# Reshaping an antibody interface with a Pseudomonas DUF3077 protein

The starting design is an antibody Fv that lies across the helices of a DUF3077 domain-containing protein from Pseudomonas.

Target: MLKITPAQPLPTVEDSLNHAVELLRCASATAYETGDHLHGTQRDLAFAVMHLIDLARGAVEKSLDRLEA

Starting design: VH: QVQLVQSGAEVKKPGSSVKVSCKASGGDFRNYTYNWVRQAPGQGLEWMGGIIPVLDMTNYAQKFQGRVTITADKSTSTAYMELSSLRSEDTAVYYCARIPQERSGNAYGMDVWGQGTTVTVSS VL: QSVLTQPPSASGTPGQRVTISCSGSSSKLRRMSVNWYQQLPGTAPKLLIYDNNKRASGVPDRFSGSKSGTSASLAISGLQSEDEADYYCAAPYDKLSPVVFGGGIKLTVL

Structure prediction before any mutation:
Amino acid sequence: MLKITPAQPLPTVEDSLNHAVELLRCASATAYETGDHLHGTQRDLAFAVMHLIDLARGAVEKSLDRLEA
Amino acid sequence: QVQLVQSGAEVKKPGSSVKVSCKASGGDFRNYTYNWVRQAPGQGLEWMGGIIPVLDMTNYAQKFQGRVTITADKSTSTAYMELSSLRSEDTAVYYCARIPQERSGNAYGMDVWGQGTTVTVSS
Amino acid sequence: QSVLTQPPSASGTPGQRVTISCSGSSSKLRRMSVNWYQQLPGTAPKLLIYDNNKRASGVPDRFSGSKSGTSASLAISGLQSEDEADYYCAAPYDKLSPVVFGGGIKLTVL
């Protein structure tokens, strides 16, 4: 006998993107802490990663605003 | 402890260009974000653009696209803003400002400002 | 696009509480961190509040910020004569996105 269970509501695209924003915030904080303890070129690389993560998060947030418009 | 010291006032003719400097001290220049904001007499604040020196990455307000160039010299810890094809309405005080690095990743306030550079465009 | 609207002026008397507002579209203000700047006559702007309600270093706790829906507010309690200034709100998406400032509010202390 085949049992069919109704699917739970899947996370919306908005839900998934909001989760990505939170992951990016955590990644940014991690990159900041890494860079804060480094010097020279290694410090520059860690903070460059932090900046790129912050810019990526901003792009996701702009997209979320356009989806809601 | 970070200070932003800008170059002095300038008087310019229409059609010319101006390049304003902003020297950072007491900090990790290349790893912050620097913005340029201007204020015409009796008017509010207007964002022009910004740069992240470690990435050499810039963005400009649409109004100034094609007329503004923002650069940074990491060896001298100095940011520059050049505005070309000047008009009388470009008469303003031009500020540079820094956005701090924050571990939360969600604060974008400009916490340190230069003293401002008055640019007067007159014929 | 996004516009941040502030009334052009406000006033209060010493010792009182004044609330200064900043309005925008609900989608913009919901996601974005609001910053507040004070500009005393003849000086560069100074950051007062960042991330909606966090005070910048050295800012007295009589300055407070809040955000609800389409509106952000800066409250100044115990108003002093030196609080007479222009106040601007801003709400960028990130550190390199275009910053839209509110039009500014001139606060007069009577």

Numbering runs sequentially along each chain and follows no antibody convention. Heavy CDR-H1 and CDR-H2 cover the target from Arg43 to Leu52, while CDR-H3 reaches target Tyr32, Glu33 and Arg57. The light chain faces a largely acidic patch around target Glu61, Asp65 and Glu68. All structures and effects described here are computed, and none has been checked by experiment.

Each variant is built on, and compared with, the working design, meaning the best one up to that point.

## The heavy chain around target Phe47 and His51

Heavy Q101N shortens a CDR-H3 glutamine that rests against target Tyr32, Phe47 and Met50. Predicted binding is about the same, and the glutamine stays. Heavy Asn101 trades the Phe47 contact for a hydrogen bond to target His51, while CDR-H1 loses some contacts and gains another. These shifts may offset one another.

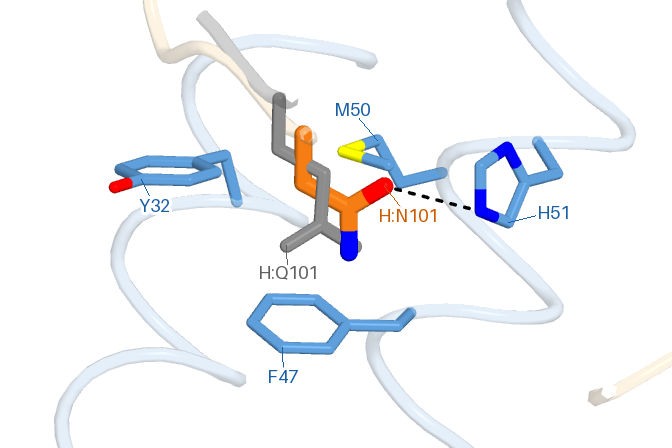
Heavy Q101N, with the old side chain in gray, the new one in orange, and target Tyr32, Phe47, Met50 and His51 in blue. These views use one predicted model apiece and draw its polar contacts as dashes; the description keeps to bonds found in a majority of the models.

Heavy R30N/N31W alters CDR-H1, where Arg30 forms a salt bridge with target Asp44. Heavy Asn31 hydrogen-bonds to the same aspartate, touches target Phe47 and has a backbone hydrogen bond with His51. The pair is predicted to be neutral and is set aside. Heavy Asn30 now hydrogen-bonds to Asp44, and Trp31 retains the Phe47 and His51 contacts, which may preserve enough of the original arrangement.

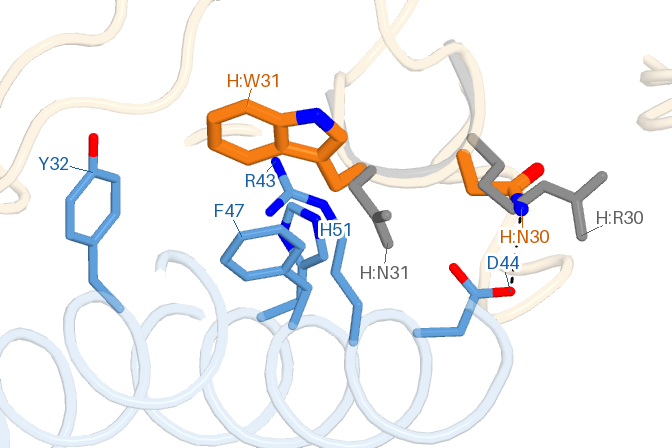
Heavy R30N/N31W beside target Arg43, Asp44, Phe47 and His51.

Heavy T33V replaces a CDR-H1 threonine that only grazes target His51. The modelled interaction gets stronger, so valine enters the working design. Its own contact with His51 is just as marginal. Elsewhere, heavy Arg103 settles against target Ala29 and light Arg31 against target Asp65, while heavy Gln101 leaves target Met50. Exchanging a hydroxyl for a methyl may adjust how the loops sit, but the local contacts do not explain the gain.

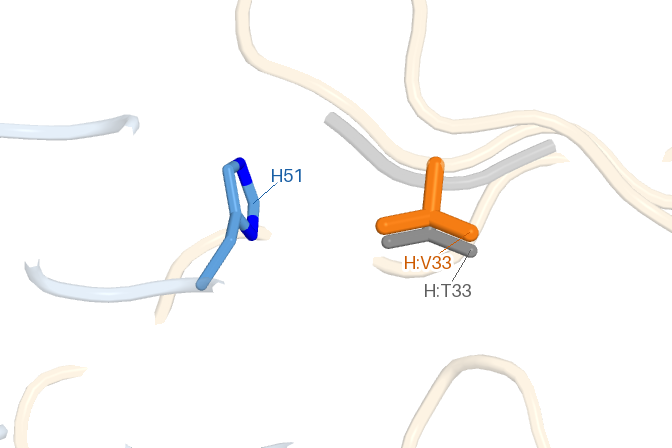
Heavy T33V next to target His51.

Heavy N31I puts a branched hydrocarbon in place of the asparagine that meets target Asp44, Phe47 and His51. Predicted binding is stronger, and the substitution is carried forward. Heavy Ile31 gives up the Asp44 hydrogen bond but keeps the Phe47 contact and the backbone bond with His51. A compact nonpolar group probably suits the phenyl ring; the much larger tryptophan, tried alongside R30N, brings no such gain.

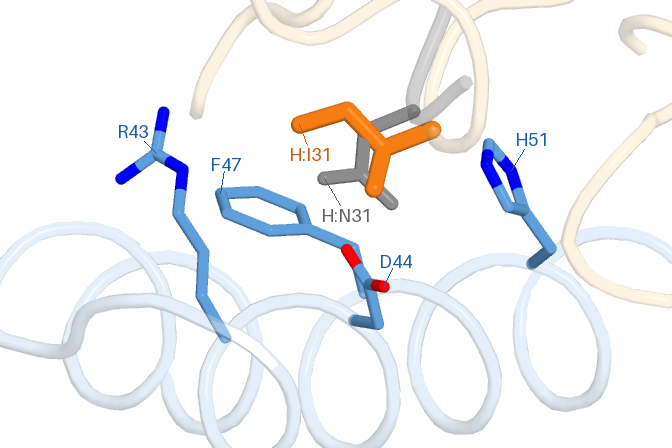
Heavy N31I with target Arg43, Asp44, Phe47 and His51.

## Charged and polar contacts of the heavy chain

Heavy R103F/Y108F changes CDR-H3, where Arg103 lies along target Ala29, Tyr32 and Glu33, pairing with the glutamate's charge, and Tyr108 hydrogen-bonds to target Arg57. This variant is predicted to be deleterious and is dropped. Heavy Phe103 covers the same residues without the salt bridge, and Phe108 scarcely reaches Arg57. Lost polar contacts are the likely cause, although this variant cannot separate the two substitutions.

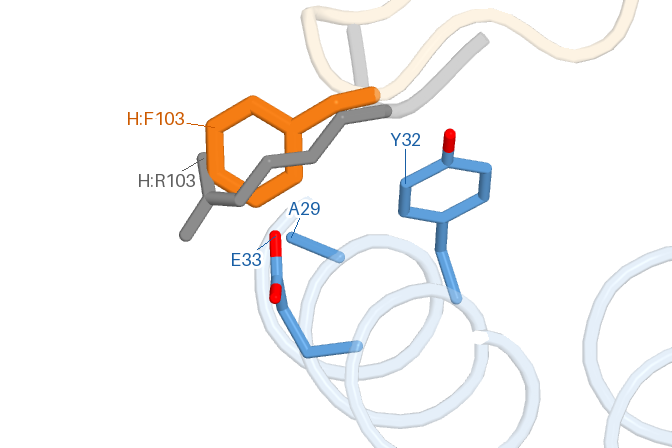
Heavy R103F against target Ala29, Tyr32 and Glu33.

In heavy R30S/E102D, the outgoing arginine pairs with target Asp44, and the outgoing glutamate skims target Tyr32 and Met50. The modelled interaction hardly changes, so neither substitution is kept. Heavy Ser30 hydrogen-bonds to Asp44, and Asp102 stays at the fringe of Tyr32. As with asparagine earlier, a neutral hydrogen-bond donor seems adequate at heavy position 30.

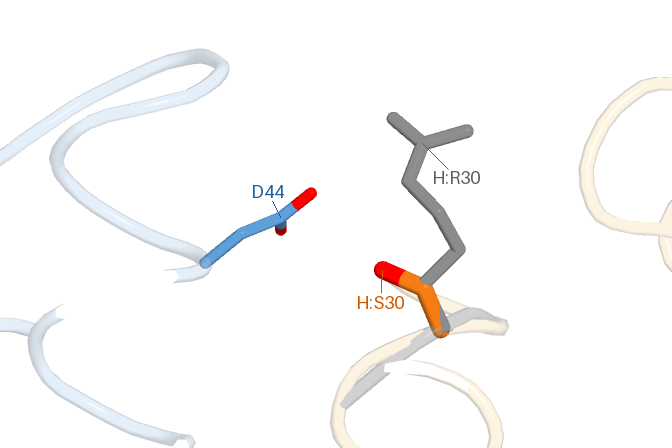
Heavy R30S facing target Asp44.

## The light chain and neighbouring CDR-H3

Light R31N/Y93W involves both CDR-L1 and CDR-L3. Light Arg31 forms salt bridges with target Asp65 and Glu68, hydrogen-bonds to Asn18 and leans on Glu61 and Leu64. Light Tyr93 lies over target Glu61, Lys62 and Asp65, hydrogen-bonding to the last. Predicted binding is weaker, and the working design stands. Light Asn31 makes only faint contact with Asp65, while Trp93 keeps the tyrosine's neighbours without its hydrogen bond. Either loss could contribute.

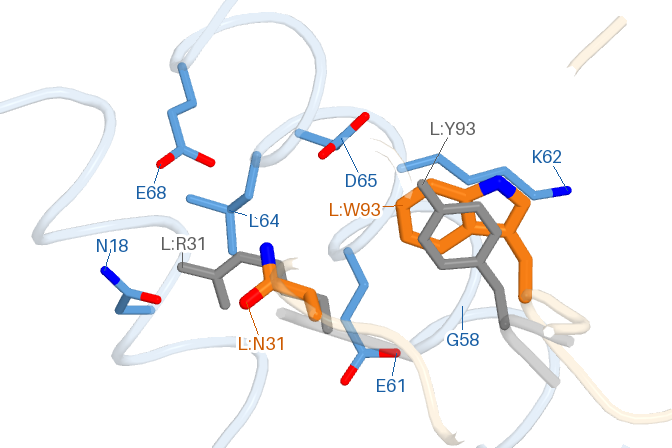
Light R31N/Y93W among target Asn18, Glu61, Lys62, Leu64, Asp65 and Glu68.

Light K95Y replaces a CDR-L3 lysine that has a salt bridge to target Asp54 and a hydrogen bond to His51. It is predicted to be neutral and is not adopted. Light Tyr95 nestles against target Met50, His51 and Asp54, with a backbone hydrogen bond to the aspartate, and heavy Gln101 gains contacts nearby. Broader surface contact plausibly makes up for the missing charge pair.

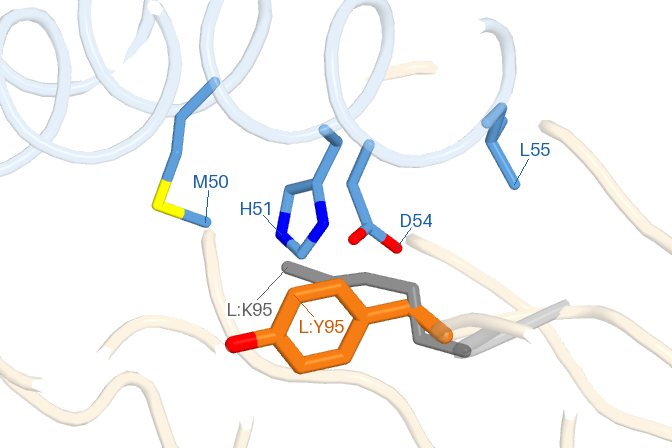
Light K95Y near target Met50, His51, Asp54 and Leu55.

Light R31S changes only the arginine that spans target Asn18, Glu61, Leu64, Asp65 and Glu68. The modelled interaction gets weaker, so arginine remains. Light Ser31 touches Glu61 and hydrogen-bonds to Asp65 but misses the rest. This single substitution suggests that length and positive charge matter opposite the acidic patch.

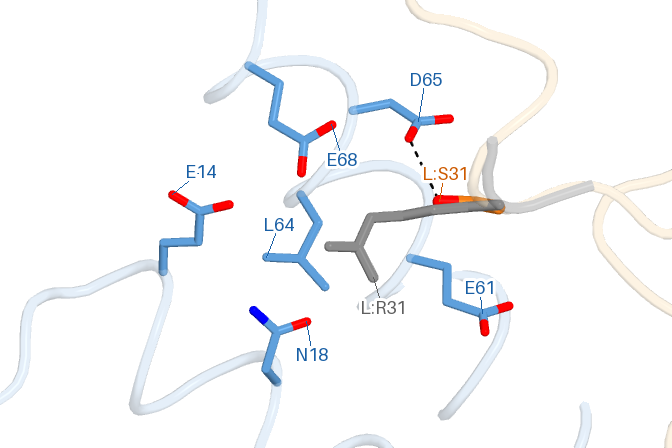
Light R31S with target Glu14, Asn18, Glu61, Leu64, Asp65 and Glu68.

Heavy E102S/G105A alters two CDR-H3 residues with only glancing contacts, Glu102 near target Tyr32 and Met50, and Gly105 near target Ser28 and Arg57. Predicted binding holds level, and the pair is left out. Heavy Ser102 remains peripheral, Ala105 forms a backbone hydrogen bond with Arg57, and heavy Gln101 bonds to target His51. New hydrogen bonds may add little when they merely replace bonds to water.

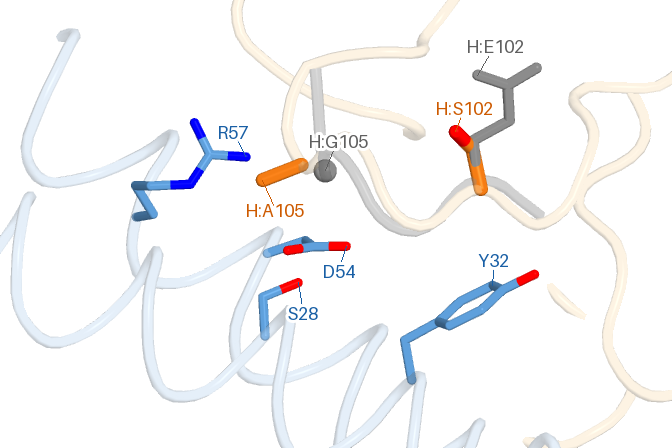
Heavy E102S/G105A beside target Ser28, Tyr32, Asp54 and Arg57.

Light Y93D exchanges the tyrosine covering target Glu61, Lys62 and Asp65 for a short acid. The substitution is predicted to be deleterious and is discarded. Light Asp93 finds no lasting partner, and close contacts also lapse between light Arg30 and target Glu68 and between light Asp94 and target Gly58. The likely costs are the missing ring and a negative charge near the target's own carboxylates.

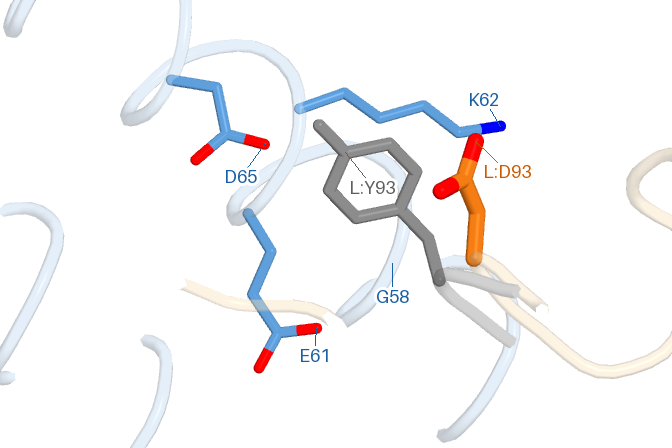
Light Y93D opposite target Gly58, Glu61, Lys62 and Asp65.

## CDR-H2 and the third loops of both chains

Heavy V54Y comes together with light S97Y. The CDR-H2 valine sits against target Asp44 and Ala48, and the CDR-L3 serine just brushes target Lys62. Predicted binding is far weaker, and both are rejected. Heavy Tyr54 adds target Leu45 to its neighbours and light Tyr97 presses on Lys62, yet light Arg31 loses its bond to target Asn18 and its close fit against Asp65, and light Asp94 leaves target Gly58. One or both bulky rings may shift the Fv enough to disturb the light chain's hold.

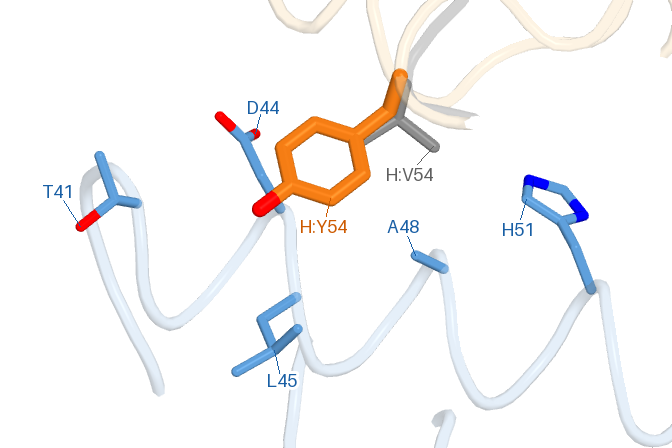
Heavy V54Y with target Thr41, Asp44, Leu45, Ala48 and His51.

Heavy V54L/P100L changes the same valine over target Asp44 and Ala48, along with a CDR-H3 proline that has no consistent target contact. The modelled interaction gets stronger, and both leucines join the working design. Heavy Leu54 extends to target Phe47, heavy Ile52 gains target Leu55, and heavy Gln101 moves from target Phe47 to Met50. Fuller hydrophobic coverage is a plausible reason. However, heavy Leu100, though still without a regular partner, could alter its loop's shape, so the credit belongs to the pair.

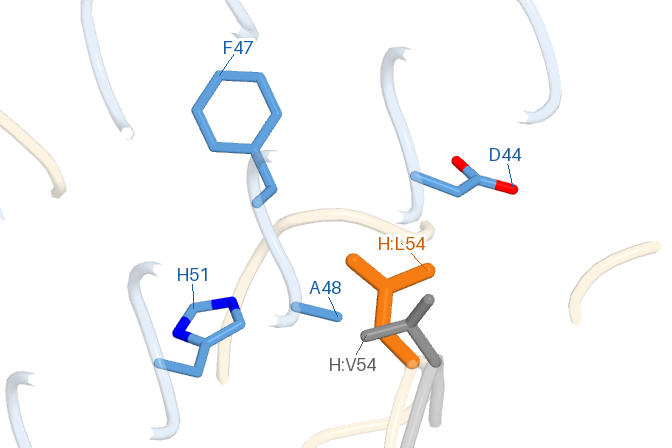
Heavy V54L over target Asp44, Phe47, Ala48 and His51.

Heavy Y108W enlarges the aromatic residue that hydrogen-bonds to target Arg57. The predicted effect is neutral, and tyrosine is retained. Heavy Trp108 loses that bond and rests against target Asp54 instead, suggesting that the bond is replaceable when another contact compensates.

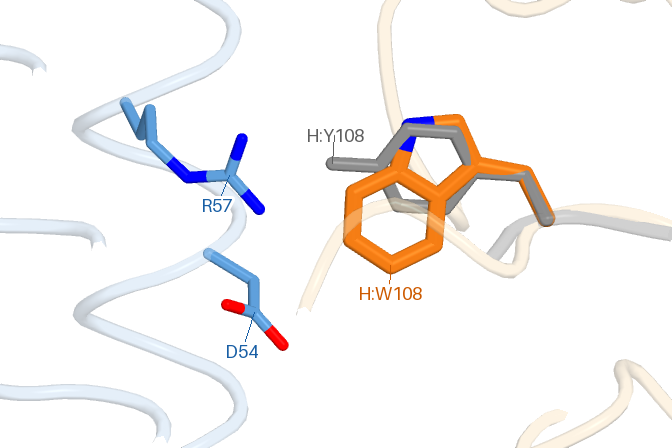
Heavy Y108W near target Asp54 and Arg57.

Heavy R103K is combined with light S97E. The arginine runs along target Ala29, Tyr32 and Glu33, and the serine lies at the edge of target Lys62. Predicted binding is essentially unchanged, as is the working design. Heavy Lys103 reproduces the arginine's contacts, including the Glu33 salt bridge, so either cation seems to serve. Light Glu97 pairs with Lys62 to no evident benefit, perhaps because water competes for these charges.

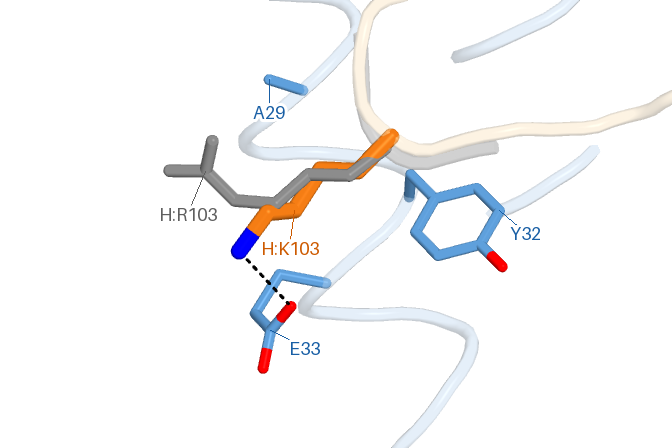
Heavy R103K alongside target Ala29, Tyr32 and Glu33.

Heavy I52Q accompanies light R31Y. The CDR-H2 isoleucine contacts target His51 and Leu55, while the arginine bonds to target Asn18, lies along Glu61, Leu64 and Asp65, and pairs with Glu68. The modelled interaction weakens, and the variant goes no further. Heavy Gln52 hydrogen-bonds to His51 but loses target Leu55. Light Tyr31 covers the acidic patch, yet loses Asn18 and holds Glu68 by a hydrogen bond instead of a salt bridge. The missing charge fits the other light Arg31 variants, though the glutamine may share responsibility.

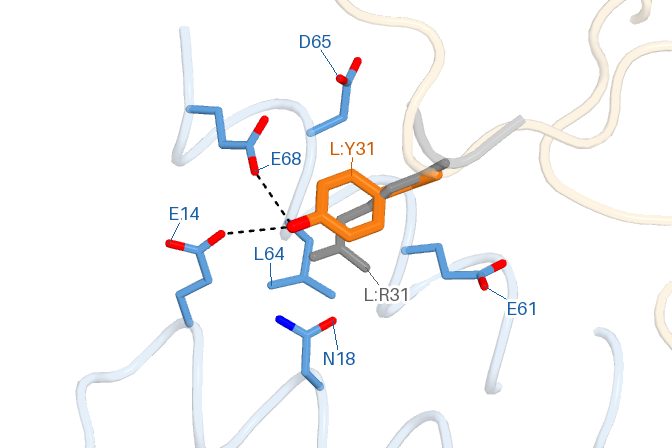
Light R31Y among target Glu14, Asn18, Glu61, Leu64, Asp65 and Glu68.

## Salt bridges to target Glu68 and Arg43

Light R30K swaps the CDR-L1 arginine that pairs with target Glu68 for another cation. It is predicted to be neutral, and arginine stays. Light Lys30 forms the same salt bridge, which probably explains why the two perform alike.

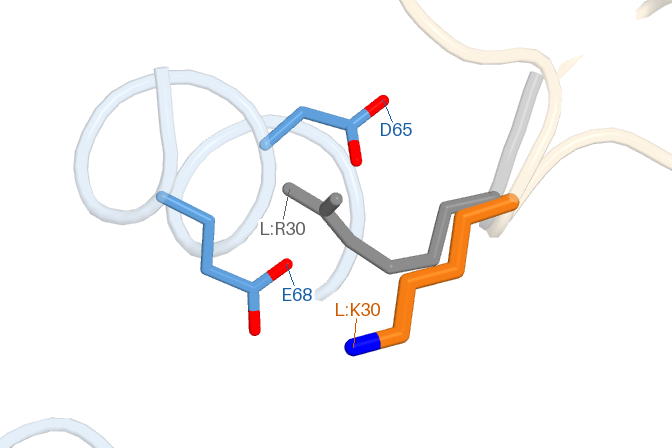
Light R30K with target Asp65 and Glu68.

Heavy D28W replaces the CDR-H1 aspartate that pairs with target Arg43. Predicted binding remains much the same, so the substitution is not taken up. Heavy Trp28 has little contact with Arg43, while light Lys95 settles against target His51. The original salt bridge appears to contribute little.

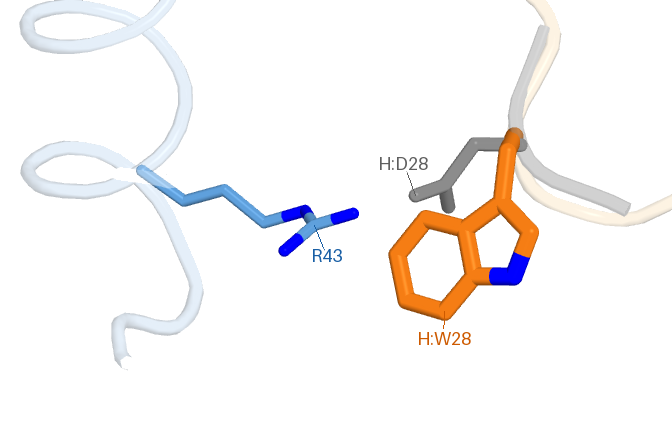
Heavy D28W beside target Arg43.

## The whole interface

The best design carries heavy T33V/N31I/V54L/P100L and an unchanged light chain. Its predicted binding is far stronger than that of the starting design, and its interface is modelled with confidence.

Final design: VH: QVQLVQSGAEVKKPGSSVKVSCKASGGDFRIYVYNWVRQAPGQGLEWMGGIIPLLDMTNYAQKFQGRVTITADKSTSTAYMELSSLRSEDTAVYYCARILQERSGNAYGMDVWGQGTTVTVSS VL: QSVLTQPPSASGTPGQRVTISCSGSSSKLRRMSVNWYQQLPGTAPKLLIYDNNKRASGVPDRFSGSKSGTSASLAISGLQSEDEADYYCAAPYDKLSPVVFGGGIKLTVL

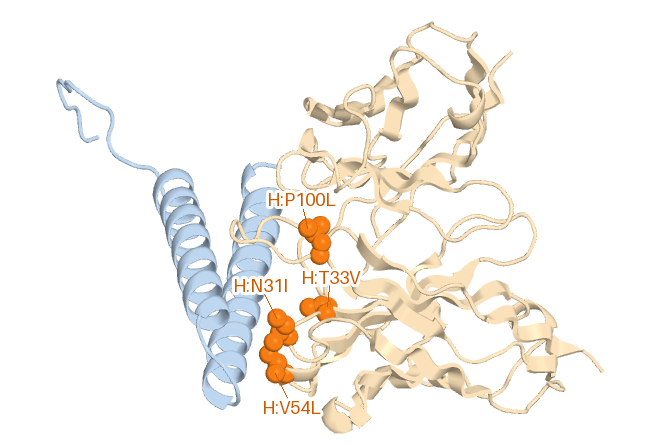
The final complex, with the target in pale blue, the binder in pale orange, and side chains that differ from the start as orange spheres.

Against the target's acidic patch, the predictions favor a long, positively charged arginine at light position 31 and a tyrosine at light 93, which offers both a ring and a hydrogen bond to target Asp65. Single substitutions support the importance of each.

Around target Phe47, Ala48 and His51, they favor moderately sized aliphatic side chains on the heavy chain. Ile31 and Val33 are each predicted to help individually, whereas Leu54 is supported only together with Leu100. Heavy Ile52 and Leu55 complete this hydrophobic surface. A cation at heavy 103, facing target Glu33, also seems preferred, although that evidence comes from paired substitutions.

Heavy positions 28, 30, 101, 102, 105 and 108 and light positions 30 and 95 each tolerate some change without predicted gain, so an extra hydrogen bond is not enough reason to keep a substitution. The predictions argue against removing the charge at light 31, placing an acid at light 93, stripping the polar groups from heavy 103 and 108 together and, above all, introducing bulky rings at heavy 54 and light 97 at once.